# Fitting a nanobody to a helical face of a Haloferax DUSAM domain

This site on a DUSAM domain-containing protein from Haloferax mixes greasy and charged chemistry. Its helices expose leucine, valine and tyrosine beside glutamate and arginine, so a binder must cover hydrophobic surface while accommodating charges of both signs.

Target sequence: MTDAVDLPVRVRDALTAAFGDAREAIRSGDTETARECTEKASRILQHKVPPSPLKEQLKHGLAAVERTVADEPLVASEYLRLMKQLLDE

Starting nanobody, numbered sequentially along the chain: QVQLVESGGGLVQAGGSLRLSCAASRSDVSFLLMGWYRQAPGKQRELVADIFTNGSTAYADSVKGRFTIARDNAKNTAYLQMNSLKPEDTAVYYCNALSLGPGASSLWGQGTQVTVSS

At the outset, binder L98 and L100 in CDR3 lie against target Y79, while binder L32 in CDR1 and F52 in CDR2 meet target L82. All structures and binding changes here are computed, not measured. Each variant is made from, and compared with, the best design so far, called the template.

## 1. L100->N + S106->V

In terms of predicted binding, L100->N + S106->V is a large step backward. In the template, L100 covers target Q57, Y79, L82 and L86, and the S106 backbone hydrogen-bonds to target Y79. The variant cannot be placed reliably. Losing leucine's hydrophobic surface is a plausible cause, though neither mutation is isolated.

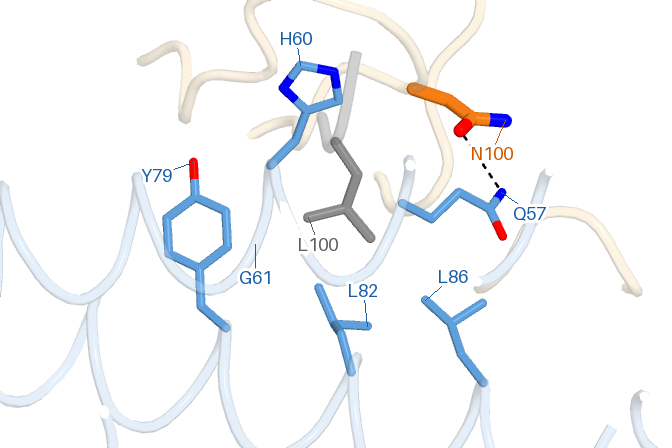
L100->N, with the old side chain gray, the new one orange, and target Q57, H60, G61, Y79, L82 and L86 blue. In every panel, a dashed line is a polar contact in that particular model; the description keeps to bonds found in a majority of the models.

## 2. L98->V

With L98->V, the binder is predicted to bind less avidly. L98 rests on target E78 and Y79, whereas the valine variant has no dependable binding geometry. Shorter and branched nearer the backbone, valine may fail to reach the helix.

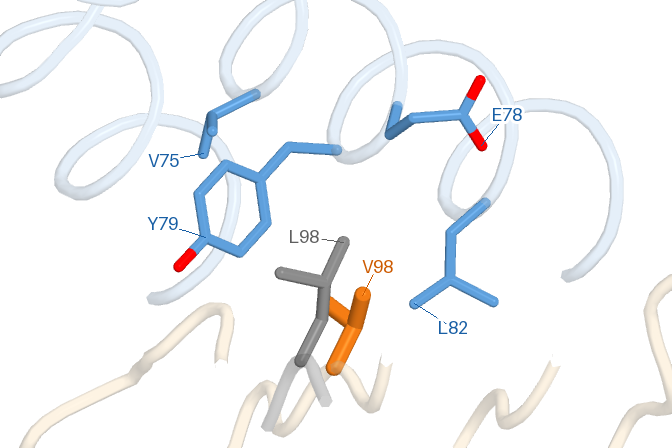
L98->V beside target V75, E78, Y79 and L82.

## 3. A58->D + S99->T

Taken together, A58->D + S99->T appear to favor modelled binding, and both enter the template. In CDR2, A58 only grazes target R81, while aspartate forms a salt bridge with it. Binder position 99 skims target Y79 before and after. The new charge pair is the likelier explanation, but the mutations are not separated here.

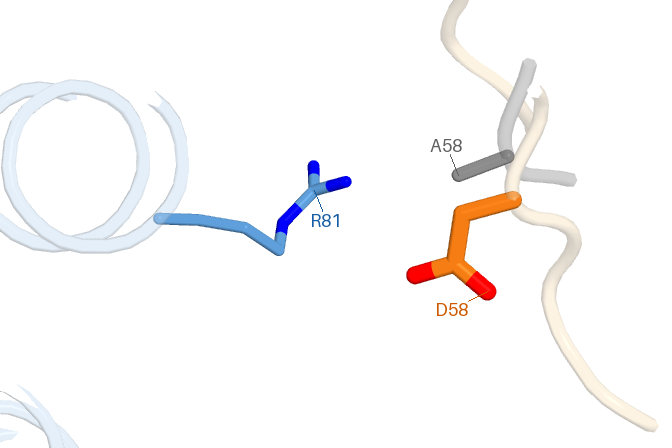
A58->D beside target R81.

## 4. F52->H + T99->I + S106->M

As for F52->H + T99->I + S106->M, the binder ends up with far worse predicted binding. The template's F52 lies across target R81, L82 and Q85, while its T99 brushes target Y79 and its S106 backbone bonds to that tyrosine. No convincing complex emerges for the variant. Histidine may be too polar here, although either CDR3 mutation could be responsible.

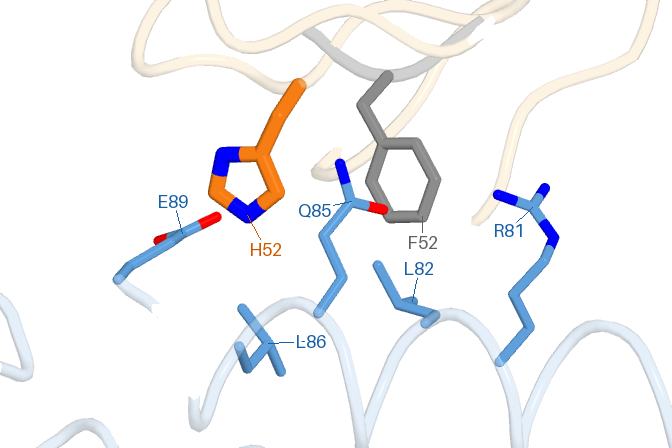
F52->H among target R81, L82, Q85, L86 and E89.

## 5. F52->L

In terms of computed binding, F52->L improves on the template and is carried forward. Leucine keeps the contacts with target R81, L82 and Q85. Binder L47 and D50 gain packing against target E78 and R81 respectively, and the binder's G101 backbone bonds to target H60. A smaller hydrophobe may let the surrounding interface settle closer.

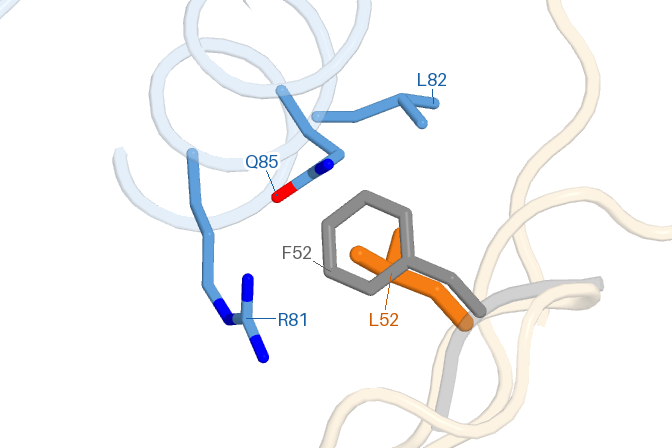
F52->L beside target R81, L82 and Q85.

## 6. S106->F

With S106->F, the binder is expected to bind far less avidly. This CDR3 position trades its backbone hydrogen bond to target Y79 for packing on target V75, E78 and Y79. Binder Y37 gains a hydrogen bond to target E78, but binder T99 and G101 lose backbone bonds to target Y79 and H60. In this loop, accommodating the ring may cost more than it returns.

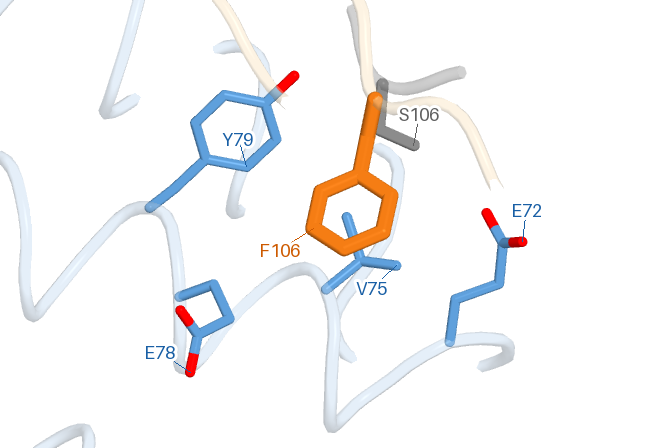
S106->F near target E72, V75, E78 and Y79.

## 7. G101->R

Taken on its own, G101->R appears to strongly disfavor modelled binding. Glycine's backbone bond to target H60 gives way to a glancing contact, and binder T99 loses its bond to target Y79. Binder L33 and D50 also lose packing. The loop, as it stands, may depend on glycine's conformational freedom.

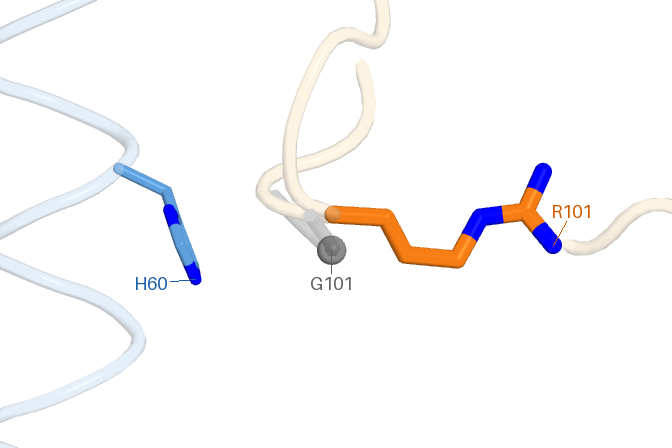
G101->R beside target H60.

## 8. L32->Q

As for L32->Q, the binder is predicted to bind better, and glutamine joins the template. Both side chains lean on target L82, which binder L33 now also contacts, although binder T99 loses its backbone bond to target Y79. Glutamine may suit this spot by packing with its methylenes while offering a polar tip.

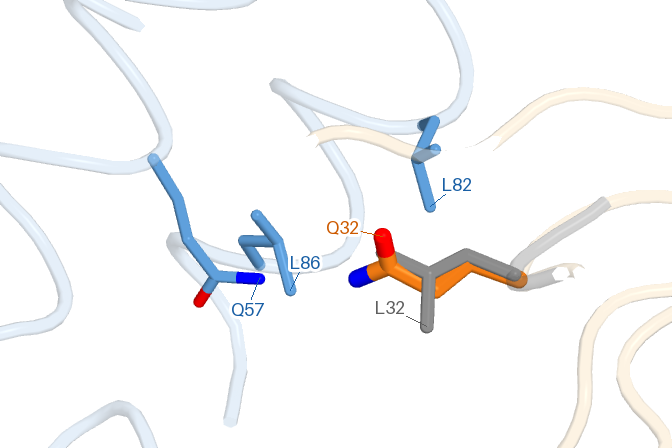
L32->Q near target Q57, L82 and L86.

## 9. Q32->S

In terms of predicted binding, Q32->S is a step backward. Serine still meets target L82, and binder A104 gains contact with target Y79. However, binder L100 leaves target Q57, and binder S106 loses its backbone bond to target Y79. A longer residue at 32 may help position CDR3.

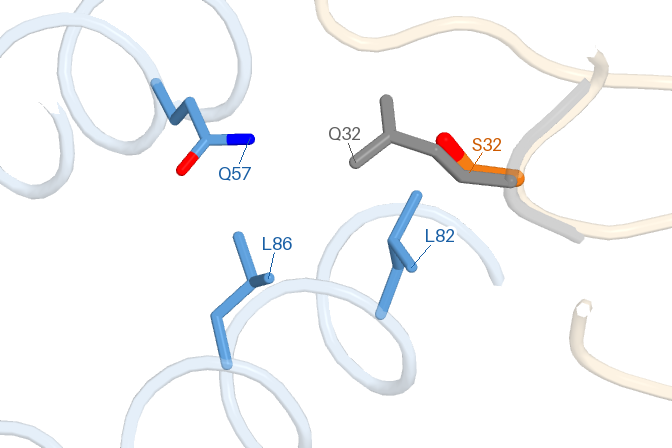
Q32->S near target Q57, L82 and L86.

## 10. L52->F + S56->N + G101->R

With L52->F + S56->N + G101->R, the computed binding is far weaker. F52 retains target L82 and Q85 but misses R81. Binder position 56 swaps a backbone bond to target R81 for a hydrogen bond to Q85, and R101 forfeits glycine's bond to target H60. A looser hold on that arginine and histidine may outweigh extra packing by binder L100.

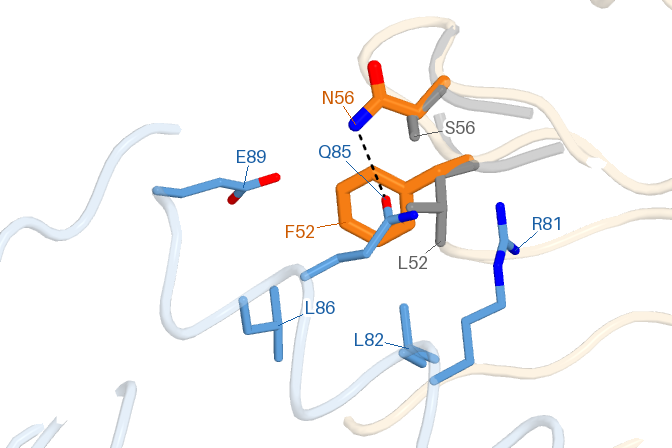
L52->F + S56->N beside target R81, L82, Q85, L86 and E89.

## 11. G101->R + P102->G + S106->F

Taken as a set, G101->R + P102->G + S106->F appear to favor predicted binding, and all three are kept. R101 exchanges the backbone bond to target H60 for a salt bridge with target D3. G102 largely gives up proline's packing on target H60, while F106 covers target V75, E78 and Y79. Framework Y37 gains a hydrogen bond to target E78, though binder A104 and S105 lose backbone bonds.

Two of these mutations fare badly alone. Replacing rigid proline with glycine may let the loop accommodate both large side chains, but P102->G is never tested by itself.

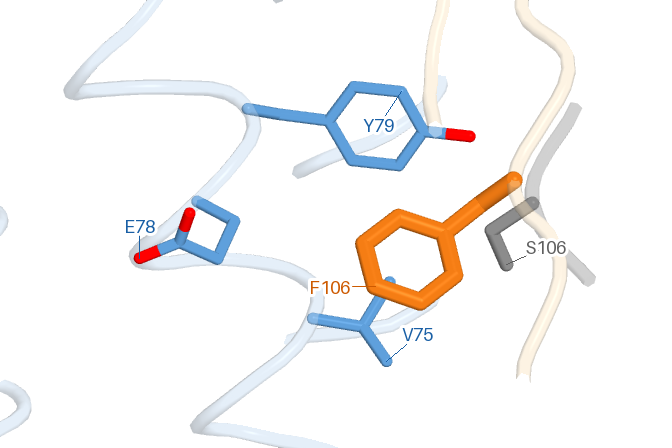
S106->F beside target V75, E78 and Y79.

## 12. N54->S + L98->K + T99->Y

As for N54->S + L98->K + T99->Y, modelled binding ends up far worse, with no trustworthy placement. Binder N54 and T99 make only marginal contacts in the template, whereas L98 nestles among target E78, Y79 and L82. Burying lysine's charge there is the leading suspect, even with a glutamate nearby, but the other mutations may contribute.

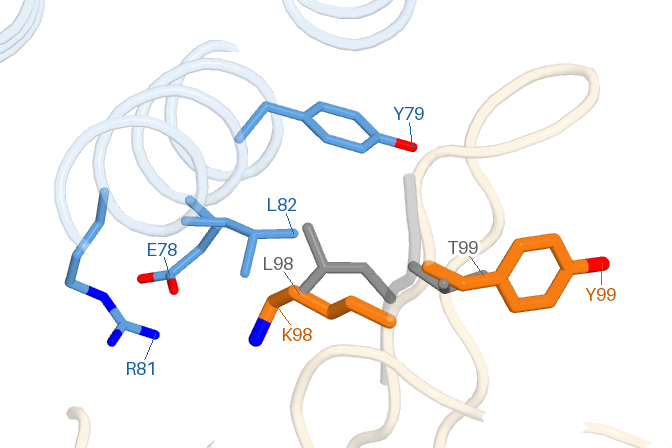
L98->K + T99->Y near target E78, Y79, R81 and L82.

## 13. L52->F + S105->T

In terms of expected binding, L52->F + S105->T is an improvement and becomes the template. By now L52 packs only against target Q85, and phenylalanine reaches R81 and L82 as well. Binder position 105 stays at the fringe of target Y79. Restored coverage may explain the gain, which would mean the preferred size at 52 depends on the surrounding interface.

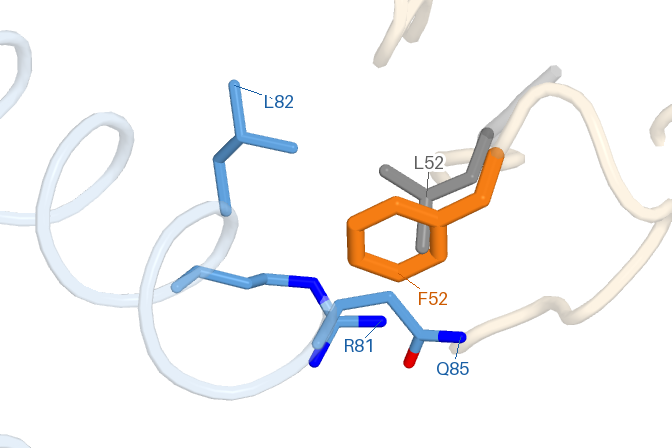
L52->F beside target R81, L82 and Q85.

## 14. S56->D + L98->D

With S56->D + L98->D, the binder is predicted to bind much less avidly, and its placement becomes uncertain. S56 merely brushes target Q85. Aspartate at 98 would remove leucine's packing on target Y79 and L82 and put a negative charge beside target E78, probably the larger penalty.

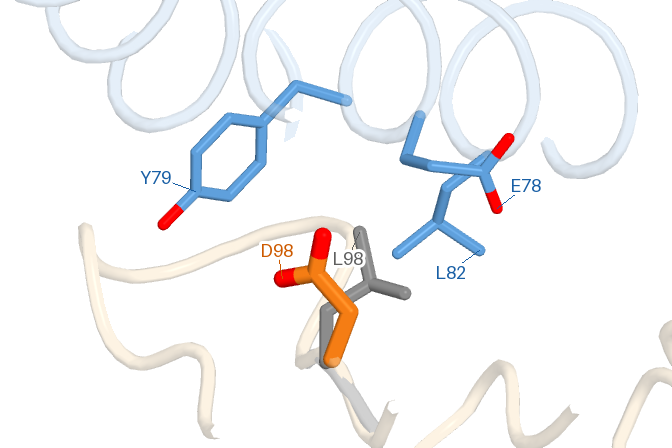
L98->D laid onto the template's pose, with target E78, Y79 and L82.

## 15. T57->I

Taken on its own, T57->I appears binding-neutral in the prediction and is not adopted. Either CDR2 side chain scarcely reaches target R81, so added hydrophobicity probably has little to act on. Binder R101 loses packing against target Q57 without evident cost.

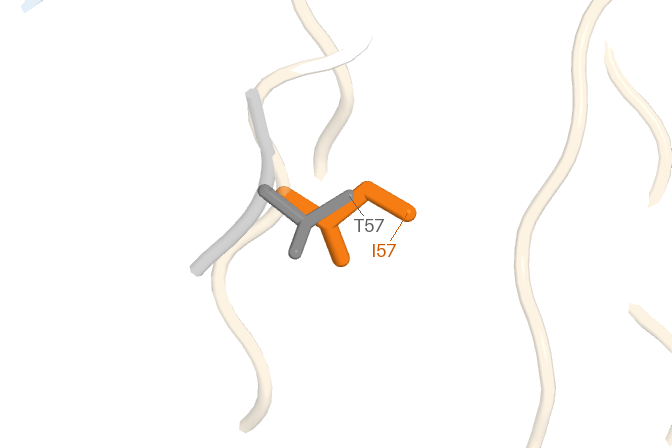
T57->I, with no target residue close enough to draw.

## 16. D58->N

As for D58->N, the binder is predicted to bind about as well as before, and D58 stays. The salt bridge to target R81 dwindles to a slight contact, and binder F52 also loses its packing there. These losses do not explain the unchanged outcome, and they caution against crediting variant 3 to charge alone.

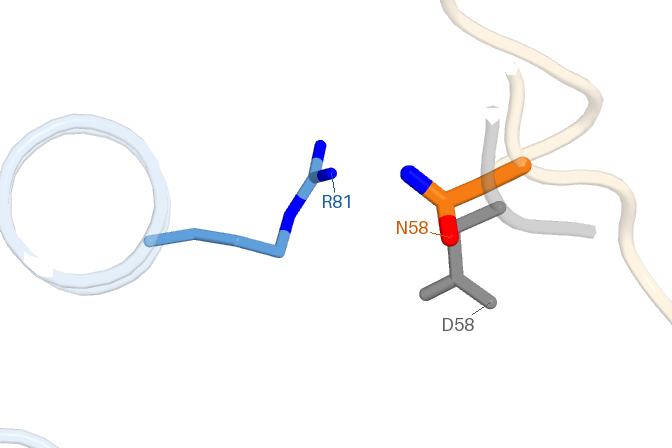
D58->N beside target R81.

## What the target wants

The best design is variant 13, with a confidently modelled interface and far better predicted binding than the start. It carries L32->Q + A58->D + S99->T + G101->R + P102->G + S105->T + S106->F.

Final sequence: QVQLVESGGGLVQAGGSLRLSCAASRSDVSFQLMGWYRQAPGKQRELVADIFTNGSTDYADSVKGRFTIARDNAKNTAYLQMNSLKPEDTAVYYCNALTLRGGATFLWGQGTQVTVSS

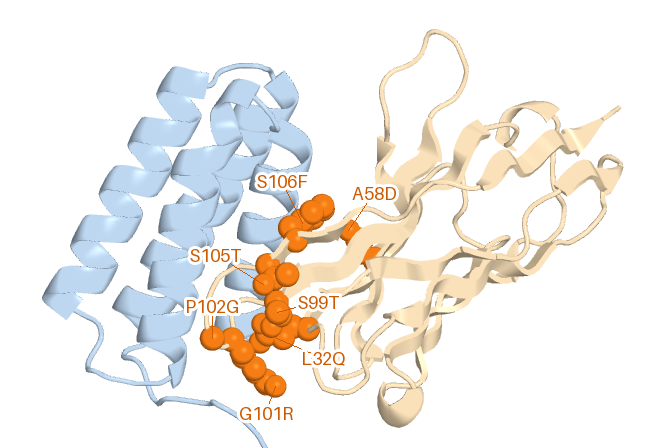
The final complex, target pale blue and binder pale orange, with side chains that differ from the start as orange spheres.

The predictions favor hydrophobic cover over target V75, Y79 and L82, supplied by binder L98, L100, F106 and framework W108. Binder position 52 takes leucine or phenylalanine, depending on context.

Around this core, they favor polar partners. Binder Q32 hydrogen-bonds to target Q57, and binder Y37 to target E78. Binder D50 and D58 pair with target R81, although asparagine serves about as well at 58. Binder R101 reaches target D3, but R101 and F106 are favored only in the combination that includes G102.

The predictions argue against shortening L98 or Q32, and against adding bulk at 101 or 106 alone to the proline-containing loop. Less certainly, because the mutations come in groups, they also disfavor charge at 98 and polar residues at 52 or 100.